Changing a minibinder against dynein light chain, one step at a time

The target is a dynein light chain from Decapoda, and its sequence is: MSSDRKAVVKNADMSEEMQQDAVDCATQAIEKFNIEKDIAAYIKKEFDKKYNPTWHCIVGRNFGSYVTHETKHFIYFYLGQVAILLFKSG
The starting design, a 68-residue minibinder, is: MKIKVIVEQYDETTLGFTIQRFDDDGNEIGPPLAQAAISVPPTEEDRAKVRALGQRIAAEIIAREEAQ

This is the structural model for those sequences.
Amino acid sequence: MSSDRKAVVKNADMSEEMQQDAVDCATQAIEKFNIEKDIAAYIKKEFDKKYNPTWHCIVGRNFGSYVTHETKHFIYFYLGQVAILLFKSG
Amino acid sequence: MKIKVIVEQYDETTLGFTIQRFDDDGNEIGPPLAQAAISVPPTEEDRAKVRALGQRIAAEIIAREEAQ
Repeated sequence: MSSDRKAVVKNADMSEEMQQDAVDCATQAIEKFNIEKDIAAYIKKEFDKKYNPTWHCIVGRNFGSYVTHETKHFIYFYLGQVAILLFKSG
Repeated sequence: MKIKVIVEQYDETTLGFTIQRFDDDGNEIGPPLAQAAISVPPTEEDRAKVRALGQRIAAEIIAREEAQ
């Protein structure tokens, strides 16, 4: 049935299509893994495959928009209570 | 209470960090505050940038928790 996890995009510098892909990918990752580092690794590796290297991902709680000033081509969003930052470097 | 940034190899191509809370006896308190998957950078300069990012995220978490 409907997921209880609500996606809220807080800030982004990427296309709407890529933003939706990030949310979908994070949803899949959380369904497969319970550990933040496994979730982060799944998301970044899927983006490396689809959109070319090099992506990085941080998964956690309560880190804020200040961090997004340091990255290019990024999305910062919540999925339920989980904050996710996905960004491209280099 | 103490918050530490622990950097470790996730796999052959991925560096990770863990932001974790510890009590005064050195025991972990609760689940990690944040964890990351970062490509292994090709240069030491790129690795320093990744480490600096982890440190800034940890500082932001600390600041937000202290303000509440």
Every structure and every binding outcome described here is inferred by computation; none has been observed in an experiment.

Step 1 makes two changes to the starting design, the first incumbent: A37N + S39T, both in the binder's strand 3. The pair ranks far worse, so the incumbent stays. Before, the binder's Ala37 sits against the target's Ala40 and Ala41 and shares a backbone-backbone hydrogen bond with Cys57, while Ser39 hydrogen-bonds to the target's Lys44 and, through its backbone, to His56. The variant has no reliable modelled pose, so its new contacts cannot be read. Asn37 is larger and more polar than alanine, which may suit the small alanine surface poorly, but the two changes cannot be separated.

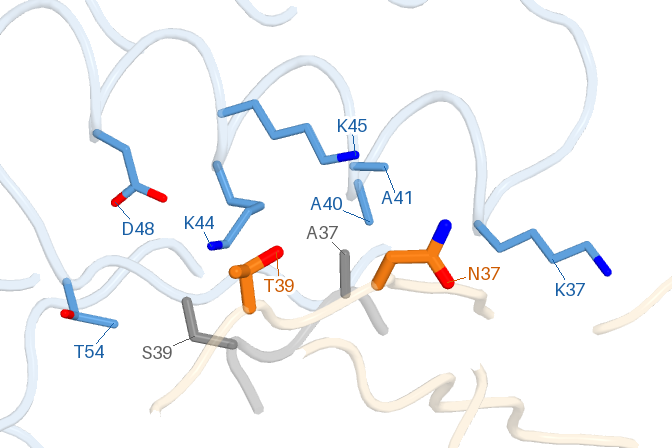
Close-up of A37N and S39T laid onto the earlier design's pose, with the old side chains in gray, the new ones in orange and target residues, including Ala40, Ala41 and Lys44, in blue. The close-ups each come from a single predicted structure, whose polar contacts are dashed; only those that persist from model to model count as bonds in the text.

Step 2 tries I38M, also in strand 3. It ranks better and becomes the new incumbent. Ile38 lies against the target's His56, and Met38 does the same; elsewhere, the binder's Glu60 loses its contact with the target's Gly64. The contact list therefore doesn't account for the gain. One possibility is that methionine, a longer and more flexible nonpolar chain, fits beside His56 more easily.

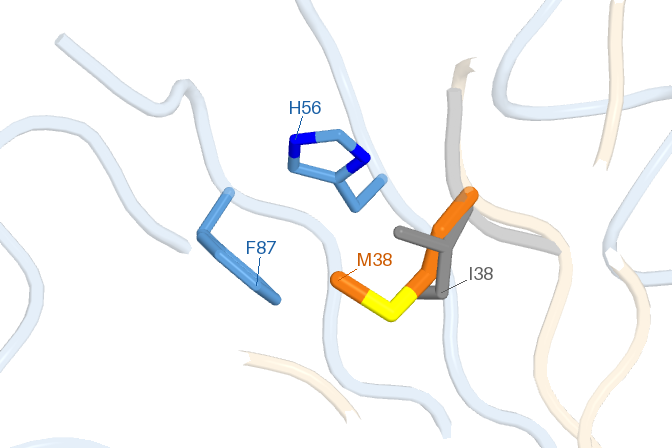
Close-up of I38M near the target's His56 and Phe87.

Step 3 combines D11Q in strand 1 with Q35W in strand 3. This is a much poorer predicted binder, and the incumbent is kept. Asp11 forms a salt bridge with the target's Lys45. Gln35 rests on the target's Glu36 and Lys37, hydrogen-bonds to the backbone of Lys37, and pairs backbone to backbone with Val59. No trustworthy pose emerges for the variant. Glutamine is neutral, so it can't replace the salt bridge, and tryptophan is far bulkier than glutamine; either could contribute.

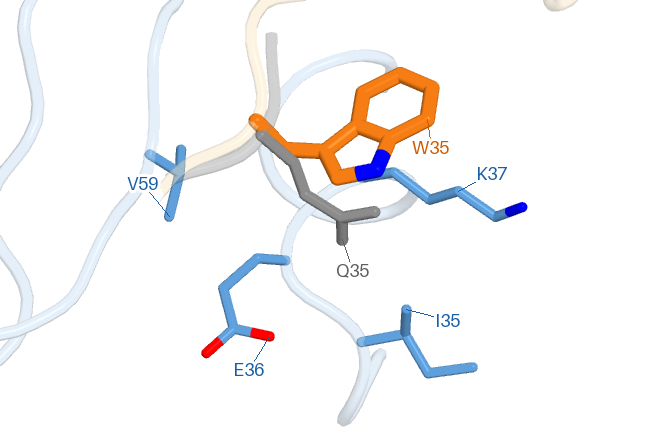
Close-up of Q35W, with the target's Glu36, Lys37 and Val59 among the residues drawn.

Step 4 tests G16E in strand 2. It is predicted to be neutral, and the incumbent stays. Gly16 has no lasting contact with the target, whereas Glu16 reaches Lys37 and forms a salt bridge with it. At the same time, the binder's Glu8 loses its own salt bridge with that lysine. One acidic partner seems to have been traded for another, which would fit the flat result.

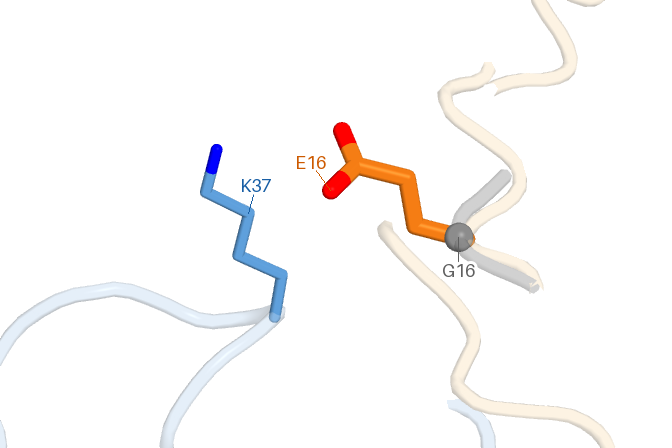
Close-up of G16E beside the target's Lys37.

Step 5 pairs S39N in strand 3 with L53I in helix 1. The double variant is predicted to bind much more weakly and is not carried forward. Ser39's hydrogen bonds to the target's Lys44 and His56 disappear, and Asn39 leans on Thr54 instead. Ile53 keeps Leu53's contact with the target's Phe87, but the binder's Val50 loses His56 and its Ile61 loses Phe63. The lost contacts fit the drop, though they don't show which change is responsible.

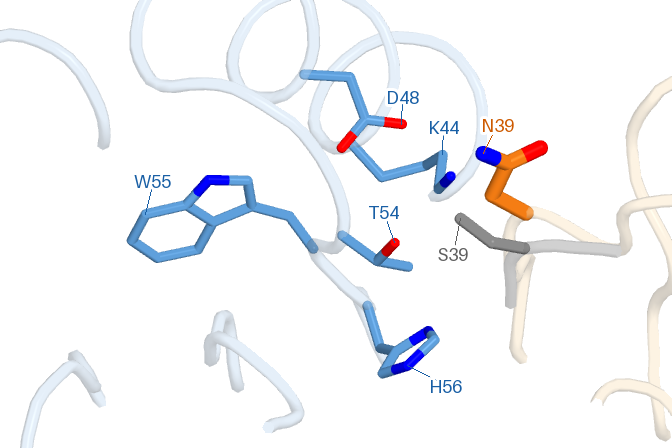
Close-up of S39N, with the target's Lys44, Thr54 and His56 among the residues drawn.

Step 6 joins M38Q in strand 3 to E60Y in helix 1. It ranks far worse, leaving the incumbent in place. Gln38 still touches the target's His56 and even adds a hydrogen bond to it, but Ser39's backbone hydrogen bond to His56 and Val50's contact with the same residue are lost. Glu60 only grazes the target's Tyr66, and Tyr60 only grazes Gly64 and Ser65. A polar amide may suit position 38 less well than a nonpolar chain, yet Tyr60 could share the blame.

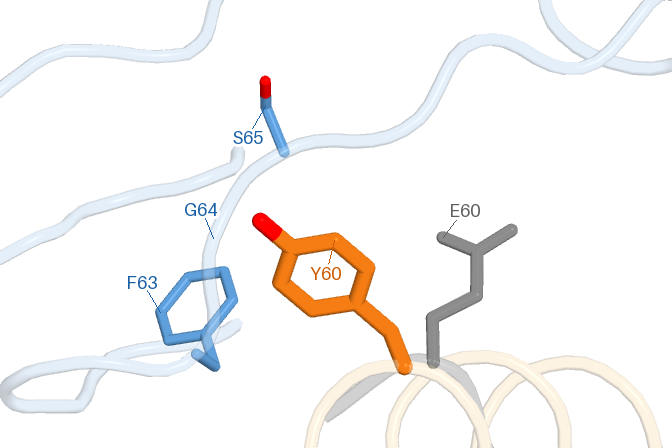
Close-up of E60Y near the target's Phe63, Gly64 and Ser65, with the old binder laid onto the new pose.

Step 7 places two tryptophans, Y10W in strand 1 and S39W in strand 3. The result is about level with the incumbent, which remains. Tyr10 touches the target's Lys37, Asp38 and Ala41 and hydrogen-bonds to Asp38; Trp10 keeps only Lys37. Trp39 gives up the hydrogen bond to Lys44 but gains Thr54, and its backbone still bonds to His56. Glu8's salt bridge with Lys37 goes too. New aromatic contact may offset the lost polar ones, but the pair can't show how each change fares alone.

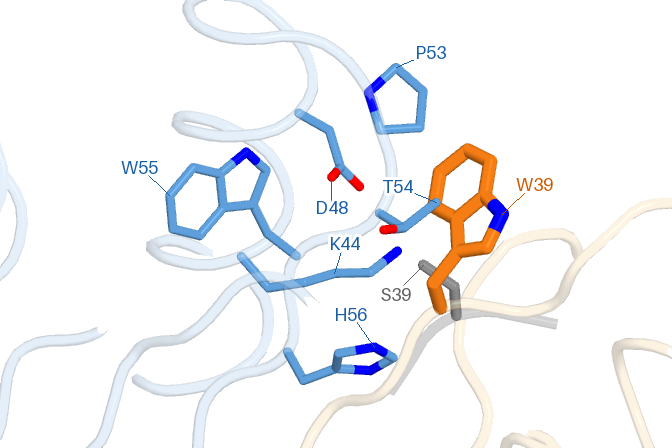
Close-up of S39W, with the target's Lys44, Thr54 and His56 among the residues drawn.

Step 8 makes a single change, D11E, in strand 1. It ranks worse, so the incumbent holds. Both the old aspartate and the new glutamate form a salt bridge with the target's Lys45, so the contacts don't explain the loss. Glutamate carries the same charge on a longer side chain, and that extra length may be what fits less well.

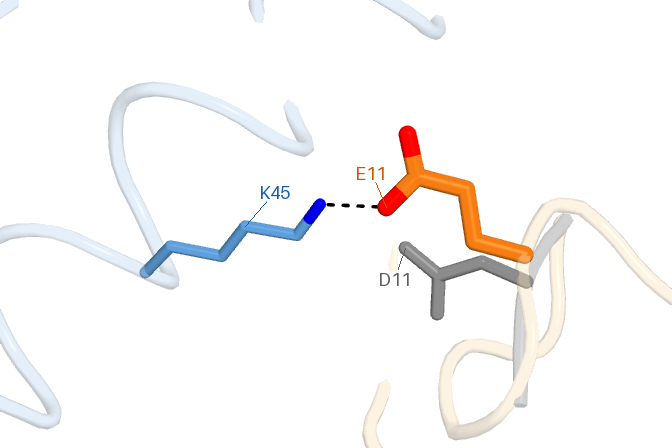
Close-up of D11E beside the target's Lys45.

Step 9 tries P32N, in the loop before strand 3. The change is predicted to be neutral, and the incumbent is unchanged. Pro32 makes only slight contact with the target's Glu36 and Arg61, and Asn32 makes only slight contact with Glu36. With so little interface at stake, a small effect is unsurprising.

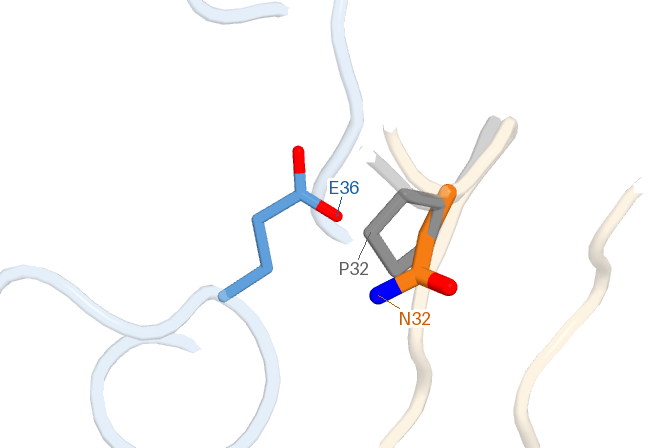
Close-up of P32N near the target's Glu36.

Step 10 combines A37E in strand 3 with R56K in helix 1. It is predicted to be strongly deleterious, and the incumbent stays. Glu37 keeps alanine's contacts with the target's Ala40 and Ala41 and the backbone pairing with Cys57. Lys56, however, loses Arg56's salt bridge with the target's Glu70, and contacts made by the binder's Glu8 and Tyr10 with Lys37, Asp38 and Ala41 also go. A charged side chain against two alanines is a plausible burden, but the lost salt bridge may matter as well.

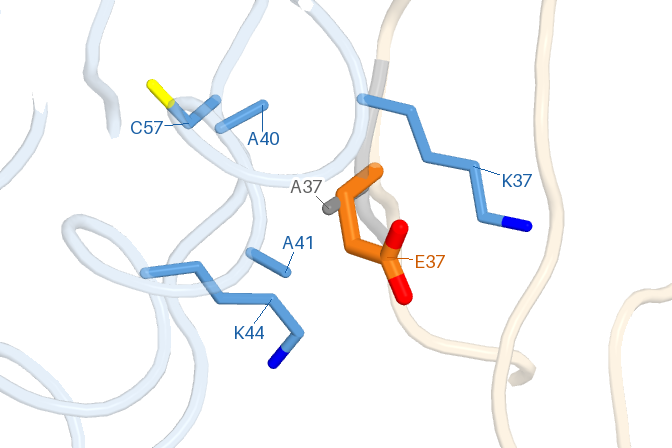
Close-up of A37E, with the target's Ala40, Ala41 and Cys57 among the residues drawn.

Step 11 sets A37F in strand 3 alongside L53K in helix 1. This is a far poorer predicted binder and is dropped. Ala37 has the contacts already described, and Leu53 lies against the target's Phe87. The variant's pose is too uncertain to interpret. Phenylalanine is much larger than alanine, and lysine puts a charge where a nonpolar side chain met an aromatic ring; both are reasonable suspects.

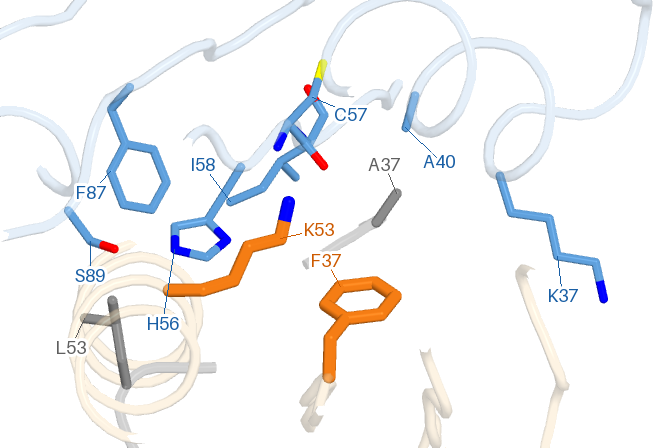
Close-up of A37F and L53K laid onto the earlier design's pose, with the target's Ala40, Cys57 and Phe87 among the residues drawn.

Step 12 changes two neighbors in strand 3, L33I + Q35V. The pair is predicted to bind more tightly and becomes the incumbent, which now carries I38M, L33I and Q35V. Ile33, like Leu33, only skims the target's loop near Gly60 and Arg61. Val35 still rests on Glu36 and Lys37 and keeps the backbone pairing with Val59, but loses glutamine's hydrogen bond to the backbone of Lys37. Several contacts from Glu8 and Tyr10 vanish too, so counting contacts would not predict this gain. Isoleucine and valine both favor strands, which may help, though the credit can't be divided.

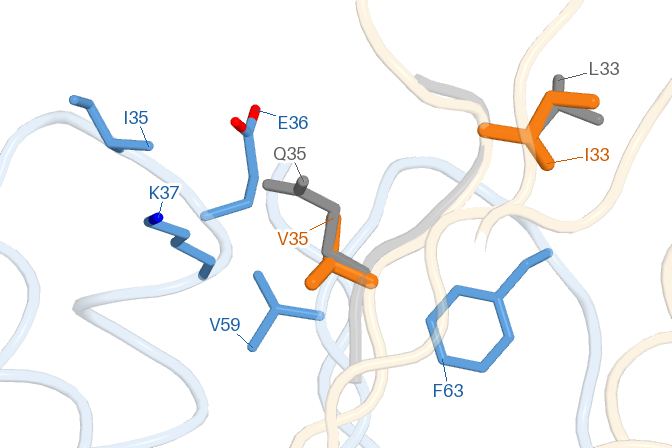
Close-up of L33I and Q35V, with the target's Glu36, Lys37, Val59 and Phe63 among the residues drawn.

Step 13 tests L53Y in helix 1. It ranks far worse, and the incumbent stays. Leu53's contact with the target's Phe87 is lost, and Tyr53 makes no lasting contact of its own. The Glu8 and Tyr10 contacts with Lys37, Asp38 and Ala41 return, without rescuing the design. The bulkier, more polar tyrosine probably doesn't fit where leucine does.

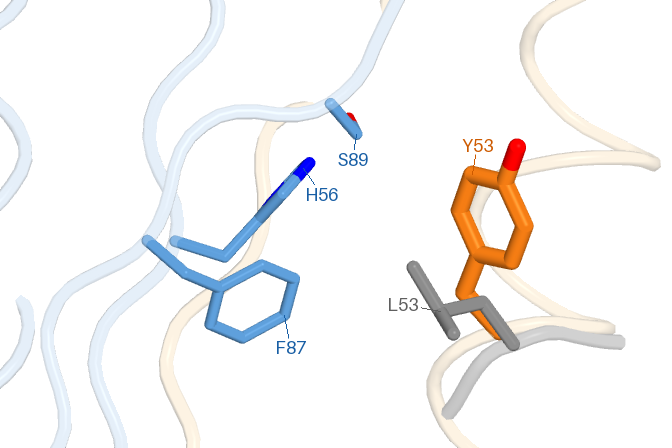
Close-up of L53Y near the target's His56, Phe87 and Ser89.

Step 14 tries E12P, in the loop after strand 1. It ranks about the same, so the incumbent is retained. Neither Glu12 nor Pro12 has a lasting contact with the target, which fits the absence of a clear effect.

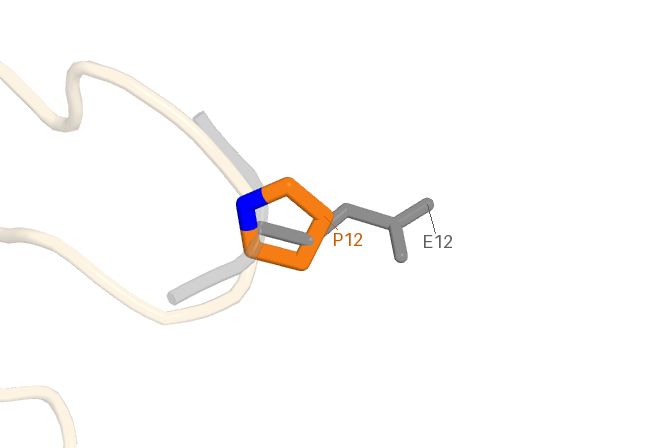
Close-up of E12P, where no target residue is close enough to be drawn.

Step 15 makes I61T in helix 1. The variant is predicted to bind much more weakly and is set aside. Ile61 lies against the target's Phe63 and Tyr66. Thr61 keeps Phe63 and adds a hydrogen bond to the backbone of Gly64, but loses Tyr66. The Glu8 and Tyr10 contacts reappear here as well. The likely cost is nonpolar surface, which the smaller, more polar threonine supplies less of.

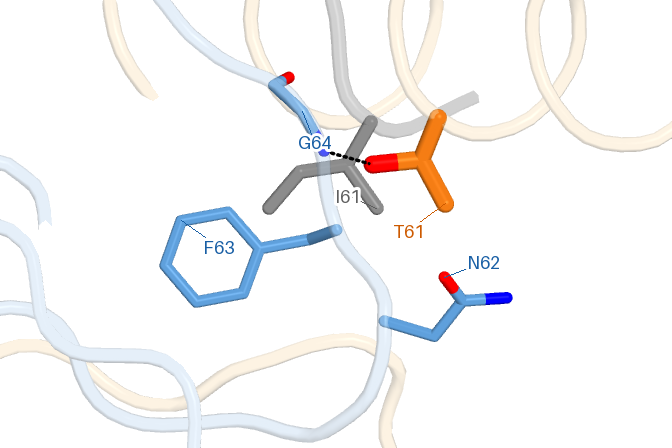
Close-up of I61T near the target's Asn62, Phe63 and Gly64, with the old binder laid onto the new pose.

Step 16 returns to the same residue with I61K. It too ranks far worse, and the incumbent remains. Lys61 has no lasting contact with the target, and the binder's Ala34, Ser39 and Val50 lose contacts with Phe63 or His56. The binder's Asp46 gains hydrogen bonds to the target's His56 and Ser89, but they don't compensate. A charged chain is a poor substitute for isoleucine beside two aromatic residues.

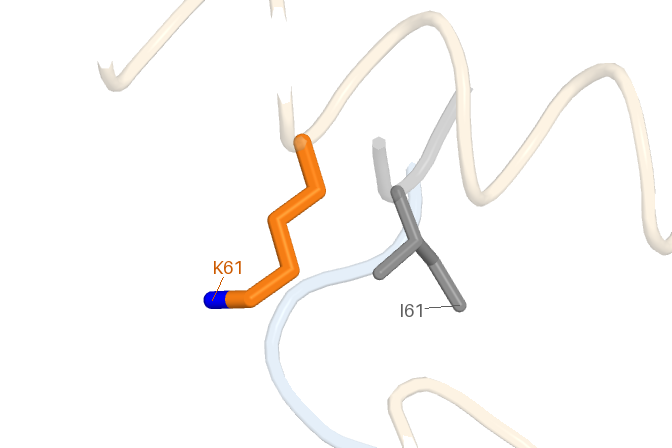
Close-up of I61K with the old binder laid onto the new pose, where no target residue is close enough to be drawn.

Step 17 repeats D11E, now on the incumbent with the altered strand 3. It is a much poorer predicted binder, a larger drop than in step 8, and the incumbent stands. The salt bridge with the target's Lys45 again survives on paper, so the contacts still offer no explanation. The longer side chain remains the simplest suspect.

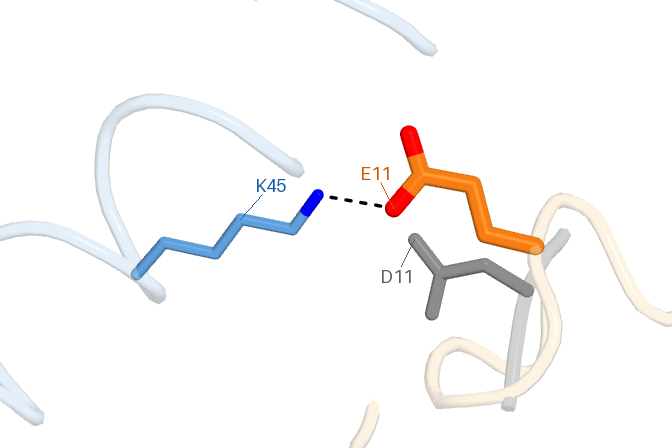
Close-up of D11E beside the target's Lys45, in the later background.

The best design overall is the one from step 12, with L33I, Q35V and I38M. It ranks far better than the starting design, and its sequence is: MKIKVIVEQYDETTLGFTIQRFDDDGNEIGPPIAVAAMSVPPTEEDRAKVRALGQRIAAEIIAREEAQ

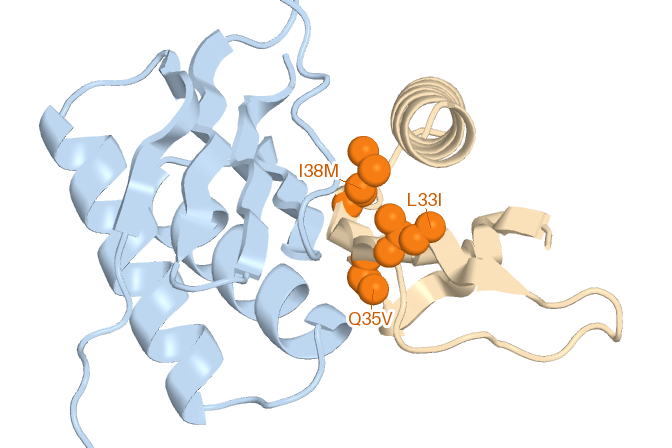
The whole complex, with the target in pale blue, the binder in pale orange and the side chains that differ from the start as orange spheres.

What the predictions favor for this target is a strand 3 that pairs with its exposed strand, backed by a nonpolar helix face. On the helix, keep leucine at 53 against Phe87 and isoleucine at 61 against Phe63 and Tyr66; single changes to tyrosine at 53, and to threonine or lysine at 61, all rank far worse. On strand 3, keep position 37 small: asparagine, glutamate and phenylalanine all appear in failed designs, though always with a second change. Methionine suits position 38, beside His56. Valine at 35 is favored together with isoleucine at 33, while tryptophan at 35 appears only in a failed pair. At 11, keep aspartate facing Lys45, since glutamate ranks worse twice despite keeping the salt bridge. Position 39 is less settled, because serine works but tryptophan is tolerated alongside Trp10. Changes at 12, 16 and 32 matter little. Above all, avoid trading nonpolar helix contacts for polar or charged ones, and don't assume that an extra hydrogen bond means tighter predicted binding.